Substitutions in a nanobody modelled against the Aliarcobacter toxin RelE

The target was the toxin RelE from Aliarcobacter.

Target sequence: MIVKATSQFFKKRDSLISKGIISLEEYEETRDRFKANPKDPKIRPHKIDCKKSQTIISISIVNKQERILVNMKDCDDTIAIFSWIGKHREYEKIIKDSRNCKSIFIDCEEAQKALEV

Starting nanobody, numbered sequentially along the chain, as is the target: QVQLVESGGGLVQAGGSLRLSCAASGSTISDAYVGWYRQAPGKQRELVAAIYDDGSIIYADSVKGRFTLSRDNAKNTVYLQMNSLKPEDTAVYYCNVDRRGDYWGQGTQVTVSS

Backbone model:
């Protein structure tokens, strides 16, 4: 499984780090645990129901409430794409409204442009 | 393979200024992400400022209004202008083009005396 992240993800991550909400080390541990085992309980993974659209997994920053949204795509290979990161309250807005789920969808062209992490 | 060289560090009194350079060789960084990070002894590496491929810039709250990022494409170099320096700005400063965090240069030491 290839793990990637979008440019928008990195901007949102850097915004949280710049404010001291998460640390670079906390993000790196979260990423590394996901790469080793996407079901690692320390990152509290669960699937988001977007009504038969893309498969999206939510994971938590270790020891934090902040969430990463991961799009699972089959584009020649299975690719996991970190596409969004944010505070728990913003995350809840996304999961409450299926129309908001579409705002985080990624096609294979976008997946191929994402940076492998 | 991009090779990065940080320079411009030194010893400066509080309230002073320094200009750090991140020069690249091996490939262009003119439309690339470049991030400045710093690490003080015993502390985690923290983001200072970053410029993105679309030209947008983010600054850490602790440096806003004092530090300015700029890019000189002709020299394949990104600059960090640091004004109104404080003792808490003392650290090794690193530039980075790899957001993964797996590749770091030797950095440049900045020491701000009171």
């Amino acid at each position: 499984m290839i793990v990637k992240a979008t440019s928008q993800f990195f901007k949102k991550r850097d915004s949280l780090i710049s404010k001291g909400i998460i640390s670079l080390e906390e993000y790196e541990e979260t990423r590394d645990r996901f790469k080793a085992n996407p079901k690692d309980p320390k990152i509290r993974p669960h699937k988001i129901d977007c009504k038969k659209s893309q498969t999206i997994i939510s994971i938590s920053i270790v020891n934090k409430q902040e969430r990463i949204l991961v799009n699972m795509k089959d584009c020649d290979d299975t690719i996991a794409i970190f596409s969004w990161i944010g505070k728990h309250r913003e995350y809840e807005k996304i999961i409450k409204d299926s129309r908001n789920c579409k705002s985080i969808f990624i096609d294979c062209e976008e997946a191929q442009k994402a940076l492998e992490v | 393979q991009v090779q990065l060289v940080e320079s411009g560090g030194g010893l400066v009194q509080a309230g002073g200024s320094l200009r750090l350079s991140c020069a690249a060789s091996g490939s262009t960084i003119s439309d690339a992400y470049v991030g400045w990070y710093r690490q003080a002894p015993g502390k985690q590496r923290e983001l200072v400022a970053a410029i993105y491929d679309d030209g947008s810039i983010i600054y850490a709250d602790s440096v806003k209004g004092r530090f300015t990022l700029s890019r000189d494409n002709a020299k394949n170099t990104v600059y960090l202008q640091m004004n109104s320096l404080k003792p808490e700005d003392t650290a090794v400063y690193y530039c980075n083009v790899d957001r993964r965090g797996d590749y770091w240069g030797q950095g440049t030491q900045v020491t701000v005396s009171s």

All structures and binding outcomes here are computed predictions, with no experimental measurement behind them.

In the first round, predicted affinity after Asp53Ser/Asp54Asn stood far below that of the starting design, the initial running best. Both positions lie in the nanobody's CDR2, where Asp53 had only grazed target Ser7 and Asp54 had formed a salt bridge with target Lys11. The variant could not be placed on the target with confidence. An amide cannot pair charges with lysine as a carboxylate does, so losing the salt bridge was a plausible cause, although the two substitutions were not separated.

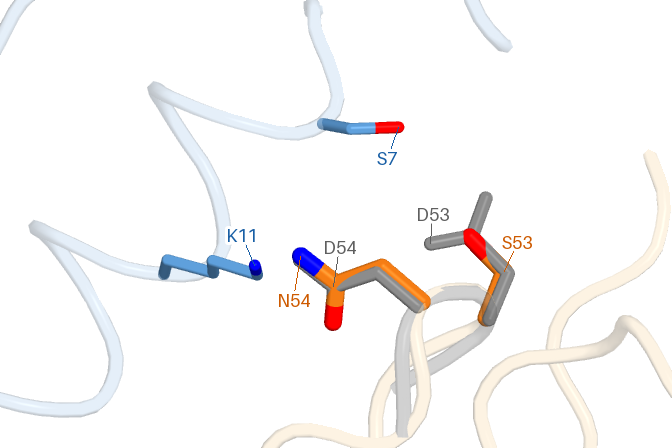
Asp53Ser/Asp54Asn laid onto the earlier pose near target Ser7 and Lys11, with old side chains in gray, new ones in orange and target residues in blue. These views use one predicted model apiece and draw its polar contacts as dashes; the text goes by what most predictions agree on, which may be fewer bonds.

Asp53Asn alone was expected to weaken binding greatly. It removed a negative charge from CDR2 while keeping nearly the same side-chain shape, yet no reliable complex emerged. The marginal contact between Asp53 and target Ser7 did not explain so large an effect.

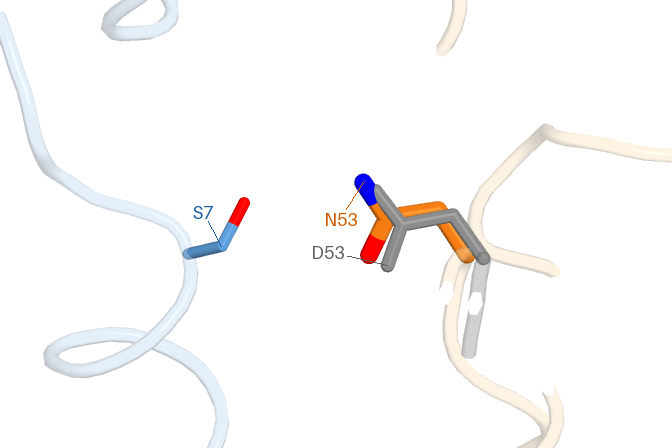
Asp53Asn overlaid on the earlier pose beside target Ser7.

Binding was next modelled for Tyr52Arg/Tyr59Ala, and the result was a large loss relative to the running best. In CDR2, Tyr52 had rested against target Lys11 and hydrogen-bonded to target Asp14, whereas Tyr59 had only brushed target Ser18. The variant's position on the target was uncertain. Arginine could in principle pair with Asp14, but it would also replace a flat ring with a positive charge next to Lys11. That may have been costly, though a contribution from Tyr59Ala could not be excluded.

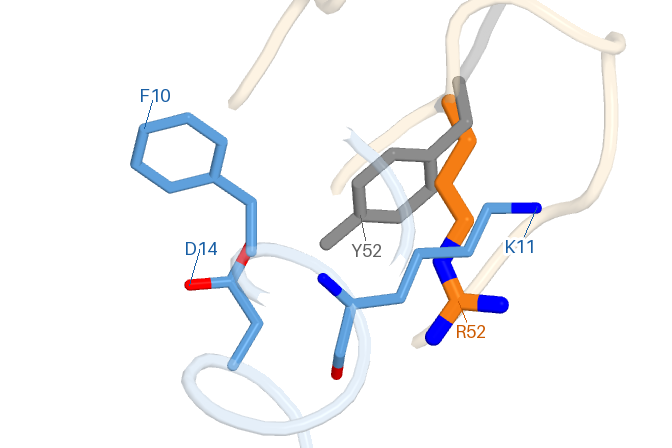
Tyr52Arg superimposed on the earlier pose, with target Phe10, Lys11 and Asp14.

The Arg99Asp variant, set against the running best, was predicted to be a much weaker binder. Arg99 in CDR3 had lain against target Phe10 and made a backbone-mediated hydrogen bond with target Arg13. With aspartate there, the model found no dependable binding mode. The long aliphatic stem of arginine can cover part of an aromatic ring, which a short carboxylate presumably could not do.

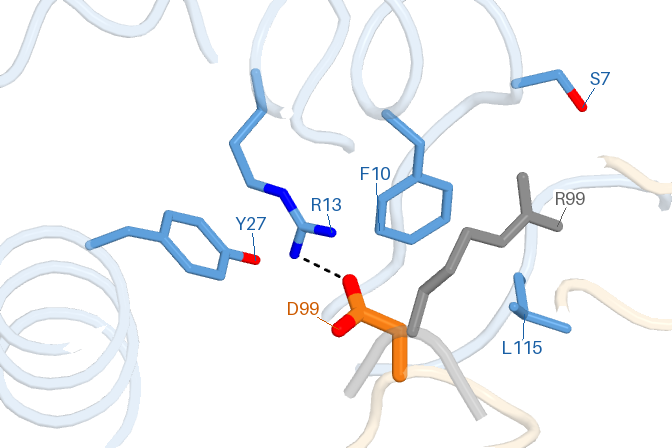
Arg99Asp with target Phe10, Arg13 and Leu115 among the surrounding residues.

When edited by Tyr52Arg/Arg100Asp, the nanobody was predicted to bind far less strongly. Besides removing the Tyr52 ring from target Lys11 and Asp14, this reversed the charge of CDR3 Arg100, which had packed against target Glu116 and Val117 and made a backbone-mediated hydrogen bond with target Arg31. No well-defined complex resulted. An aspartate near Glu116 might have been repelled, but either substitution could have accounted for the loss.

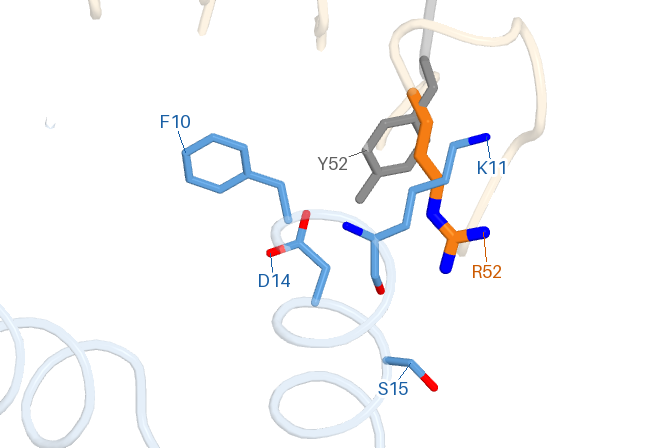
Tyr52Arg placed on the earlier pose among target Phe10, Lys11, Asp14 and Ser15.

Computed affinity after Tyr52Ile stood far below that of the running best, and the variant's orientation on the target was unresolved. Isoleucine kept the position hydrophobic but offered neither a flat ring to lie along target Lys11 nor a hydroxyl for target Asp14. Together with the arginine variants, this suggested that the site needed the particular shape and hydrogen bonding of tyrosine.

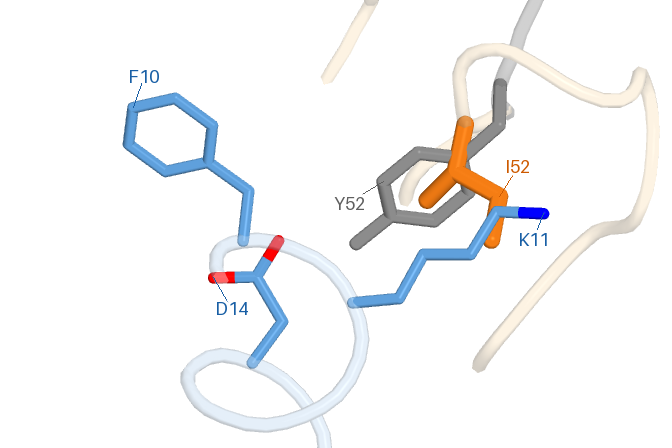
Tyr52Ile mapped onto the earlier pose next to target Phe10, Lys11 and Asp14.

Arg99Phe was expected to weaken binding, though less severely than the preceding substitutions. An aromatic ring might seem a natural partner for target Phe10, against which Arg99 had packed, but the variant did not dock convincingly. Hydrophobicity was apparently no replacement for the reach, flexibility or charge of arginine. The starting design remained the running best.

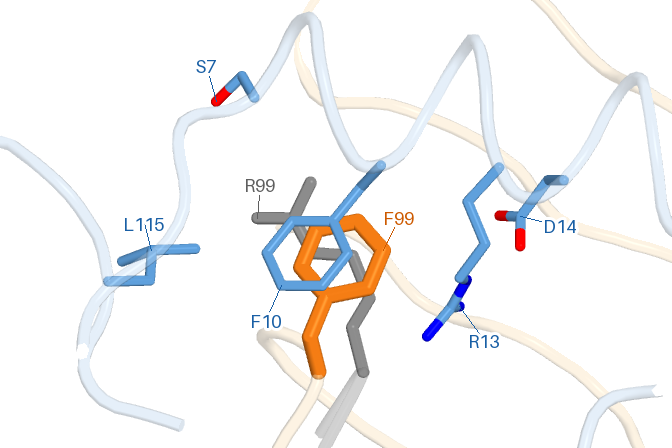
Arg99Phe in the vicinity of target Phe10, Arg13 and Asp14.

For Asp31Asn, the modelled result was a gain in binding over the running best. This CDR1 position made no consistent contact with the target as either aspartate or asparagine. Elsewhere, nanobody Ile58 came to rest against target Asp14, and the hydrogen bond between nanobody Arg99 and target Arg13 disappeared. Any benefit was probably indirect, and these contacts did not clearly account for it. Asp31Asn was carried forward as the new running best.

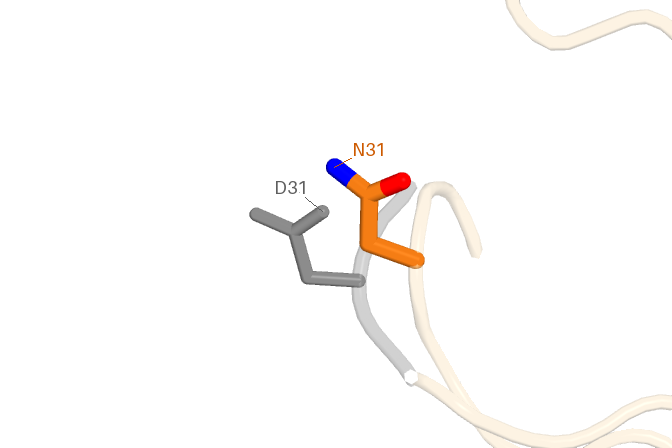
Asp31Asn, with no target residue near enough to be drawn.

The Asp54Asn/Arg99His variant was a much weaker predicted binder than the new running best. It removed the charge through which Asp54 paired with target Lys11 and put a short imidazole in place of the arginine lying against target Phe10. The complex could not be modelled reliably. Both positions had figured in earlier losses, and this round could not apportion the effect between them.

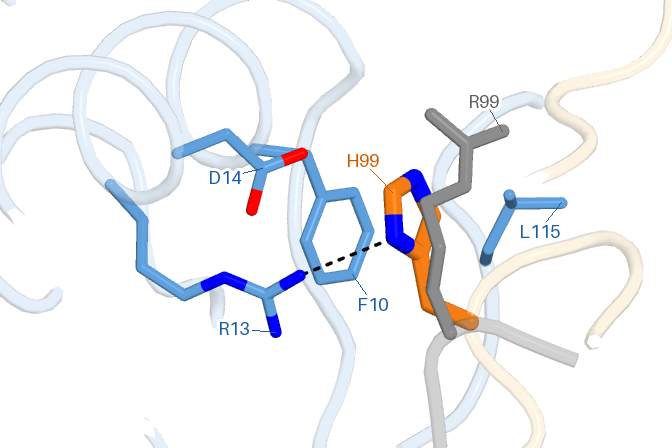
Arg99His shown with target Phe10, Arg13, Asp14 and Leu115.

With Arg99Trp/Arg100Tyr, the nanobody was expected to bind far less strongly. The two CDR3 arginines had together reached target Phe10, Arg31, Glu116 and Val117, and their aromatic replacements gave no trustworthy arrangement of the chains. Bulky, rigid rings may have fitted poorly where flexible chains had lain, and the loss of positive charge near Glu116 may also have mattered. Neither substitution was tested alone.

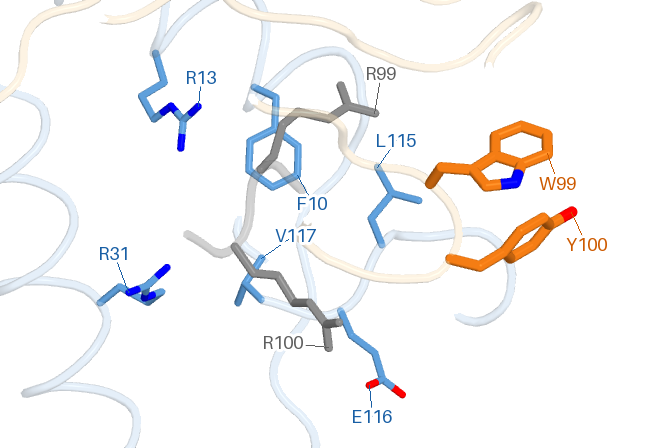
Arg99Trp/Arg100Tyr laid over the earlier pose, with target Phe10, Arg13, Arg31 and Leu115 to Val117.

Predicted affinity after Asp53Asn/Asp98Ile stood far above that of the running best. Neither aspartate had held a persistent contact in that design. In the variant, Asn53 in CDR2 packed against Leu115 in the target's C-terminal loop, and Ile98 in CDR3 packed against Phe10 on a target helix. The nanobody also shifted on the target. Its CDR1 residue Tyr33 now lay against Phe10 and hydrogen-bonded to target Arg13 and Asp14, while framework Gln44 let go of target Glu25 and nanobody Ile58 left target Asp14.

Removing two carboxylates plausibly made it easier to bury this face of the nanobody against the nonpolar Phe10 and Leu115. Asp53Asn alone had been strongly unfavorable in the starting design, so its effect appeared to depend on context. Asp98Ile was never tested alone, and the gain could be assigned only to the pair. Both substitutions joined Asp31Asn in the running best.

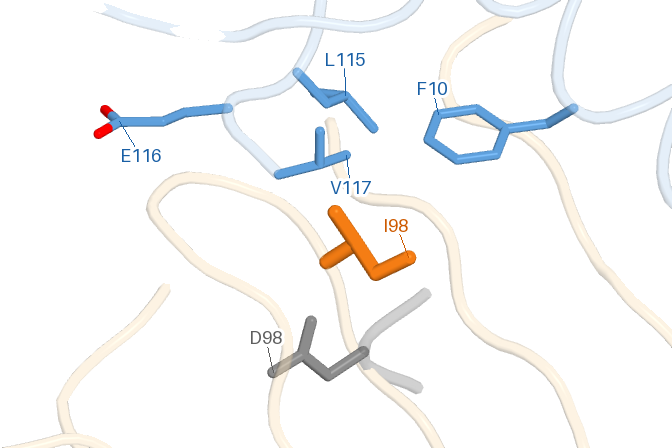
Asp98Ile beside target Phe10, Leu115, Glu116 and Val117.

Ile98Thr was expected to leave binding about as it was. Threonine retained the contact with target Phe10 and also touched target Val117. Both side chains are uncharged and branched at the beta carbon, which suggested that a compact, neutral residue sufficed here without the full hydrophobicity of isoleucine. The running best kept Ile98.

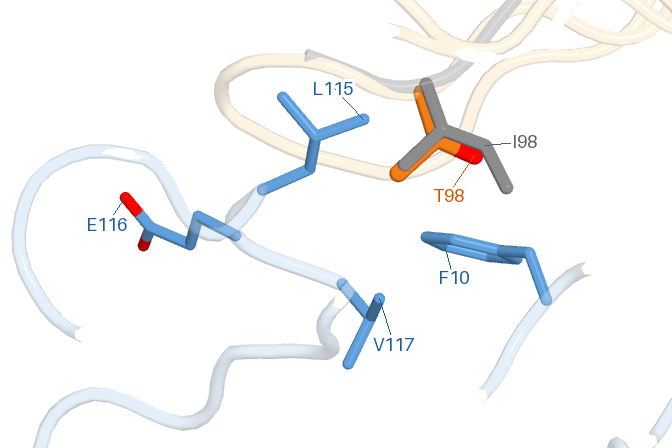
Ile98Thr with target Phe10 and the Leu115 to Val117 segment.

Modelling of Tyr33Lys/Asn53Val indicated a loss of binding relative to the running best. Lys33 still lay against target Phe10 and formed a salt bridge with target Asp14, but it placed a positive charge close to target Arg13, to which tyrosine had hydrogen-bonded. Val53 preserved the contact with target Leu115. Elsewhere, nanobody Ile58 gained packing against target Lys11, while nanobody Tyr37 and Tyr52 lost theirs against target Leu24 and Asp14, respectively. A neutral hydroxyl can serve adjacent residues of opposite charge, whereas lysine attracts one and repels the other. This offered a likely explanation, although Asn53Val may have contributed.

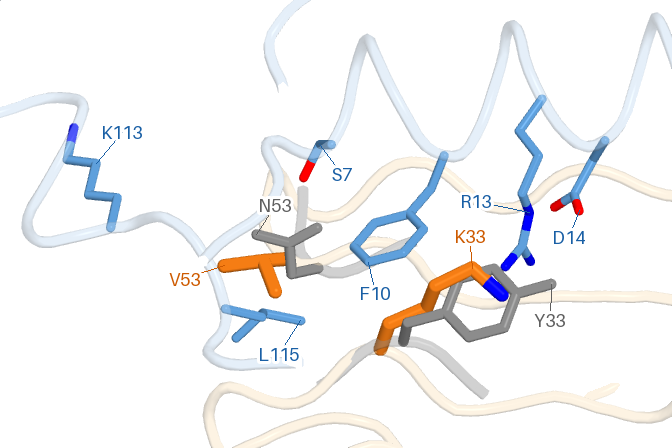
Tyr33Lys/Asn53Val with target Phe10, Arg13, Asp14 and Leu115 among the residues drawn.

The Tyr33Asn/Ser56Gly variant was computed to be a much weaker binder than the running best. The short Asn33 hydrogen-bonded to target Ser7 and gave up the contacts of tyrosine with target Phe10, Arg13 and Asp14. In CDR2, Gly56 lacked the hydroxyl of Ser56, and a hydrogen bond to target Lys11 dwindled to a glancing contact.

The nanobody moved as well. It lost the hydrogen bond from its Tyr37 to target Arg13, the packing of its Asn53 on target Leu115, and the backbone hydrogen bond between its Arg99 and target Glu116. New packing by nanobody Gln44, Ile58 and Arg100, against target Glu25, Asp14 and Val117 respectively, apparently did not compensate. Shortening two side chains that gripped the same helix probably loosened the whole arrangement.

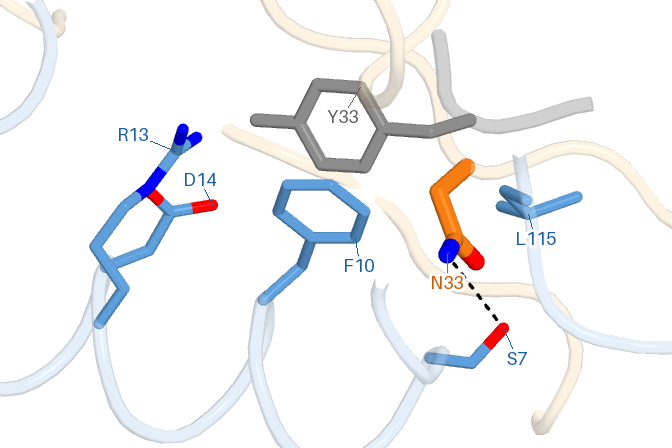
Tyr33Asn near target Ser7, Phe10, Arg13 and Asp14.

Edited by Asn31Arg, the nanobody was predicted to bind about as strongly as before. Asparagine and arginine alike only skimmed target Leu115, consistent with a CDR1 position at the rim of the interface that had room for a long, charged side chain. The substitution was not retained.

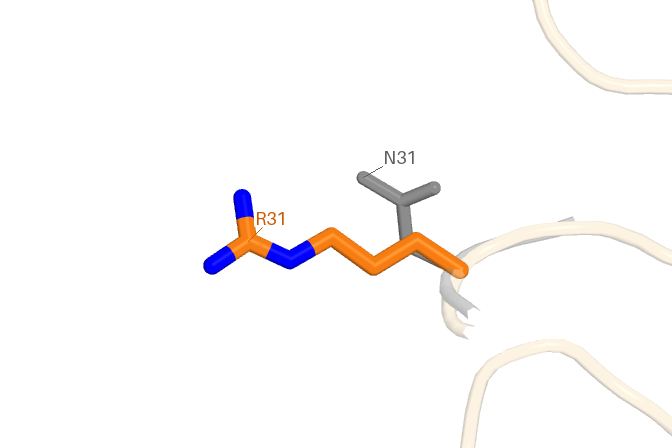
Asn31Arg, with no target residue within drawing distance.

Computed affinity after Asn31Asp, which restored the original residue, stood roughly level with that of the running best. The faint contact with target Leu115 was unchanged. Neutral, positive and negative side chains were thus all tolerated here, and the earlier advantage of asparagine was no longer evident in the shifted complex. Asn31 stayed in the running best.

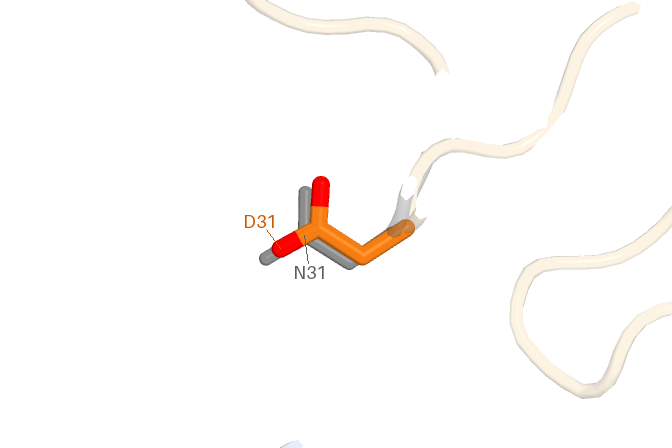
Asn31Asp, shown without target residues because none lay close enough.

Ala32Val was expected to weaken binding. This CDR1 residue made only slight contact with target Leu115 before and after, but the backbone hydrogen bond between nanobody Arg99 and target Glu116 was lost. The larger, branched side chain may have nudged the neighboring loops out of alignment with the target's C-terminal segment.

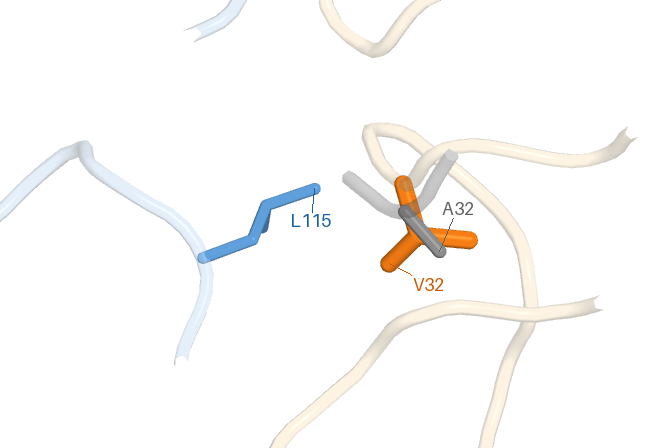
Ala32Val next to target Leu115.

For Tyr33Leu/Tyr52Trp, the predicted result was a large loss of binding relative to the running best. Both tyrosines had packed against target Phe10 and hydrogen-bonded to target Asp14, with Tyr33 also bonding to target Arg13 and Tyr52 also lying against target Lys11 and Asp14. No credible placement was found for the variant. Leucine has no polar group, and tryptophan is larger and presents its hydrogen-bond donor in a different place. The outcome fitted a need for tyrosine at these positions, without showing which mattered more.

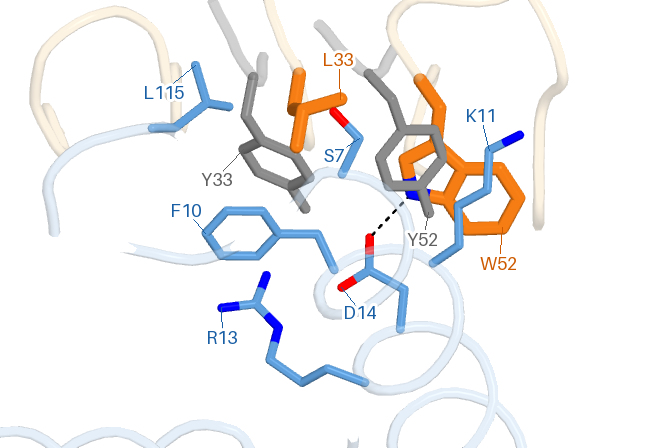
Tyr33Leu/Tyr52Trp with target Phe10, Lys11, Arg13 and Asp14 among the neighbors shown.

The best design overall carried Asp31Asn/Asp53Asn/Asp98Ile. It was predicted to bind far better than the starting nanobody, and its interface was modelled with confidence.

Final sequence: QVQLVESGGGLVQAGGSLRLSCAASGSTISNAYVGWYRQAPGKQRELVAAIYNDGSIIYADSVKGRFTLSRDNAKNTVYLQMNSLKPEDTAVYYCNVIRRGDYWGQGTQVTVSS

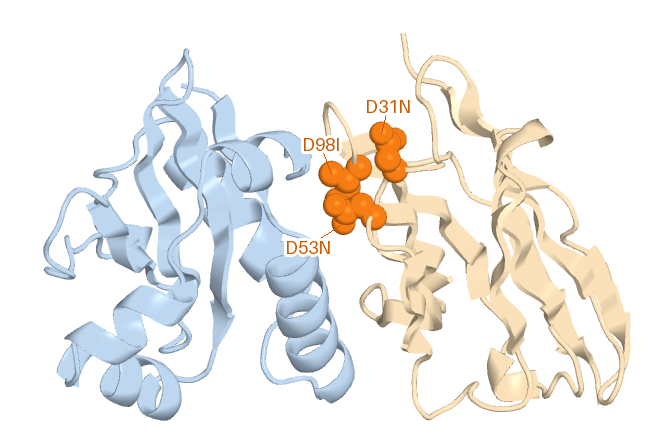
The whole final complex, with the target in pale blue, the nanobody in pale orange and the side chains that differ from the start as orange spheres.

The predictions favored a binder centered on the target helix bearing Phe10, Lys11, Arg13 and Asp14. Tyrosines at nanobody positions 33 and 52 suited this mixed surface, with rings to cover Phe10 and hydroxyls to engage the charged residues beside it. Target Lys11 was met by an acidic side chain at nanobody position 54 and a small hydroxyl-bearing one at 56. Position 98 accepted a compact, uncharged residue, isoleucine or threonine, against target Phe10, and in that setting a neutral Asn53 lay against target Leu115. Position 31 tolerated either charge.

The rest of the modelled interface came from CDR3 and the framework. The backbones of nanobody Arg99 and Gly101 hydrogen-bonded to the backbone of target Glu116, and nanobody Asp102 formed a salt bridge with target Arg31 despite lying near the like-charged target Glu28. Framework Tyr37 and Trp104 covered target Leu24, Tyr37 also hydrogen-bonded to target Arg13, and Leu47 rested against target Asp14. Apart from Arg99, these nanobody residues were never varied, so their importance was inferred from the structure alone.

The predictions disfavored replacing Tyr52 with isoleucine, replacing Arg99 with an acidic or aromatic residue, and enlarging Ala32 to valine. On the weaker evidence of paired substitutions, they also argued against shortening Tyr33 or putting a positive charge there beside target Arg13, and against removing the groups at positions 54 and 56 that held target Lys11.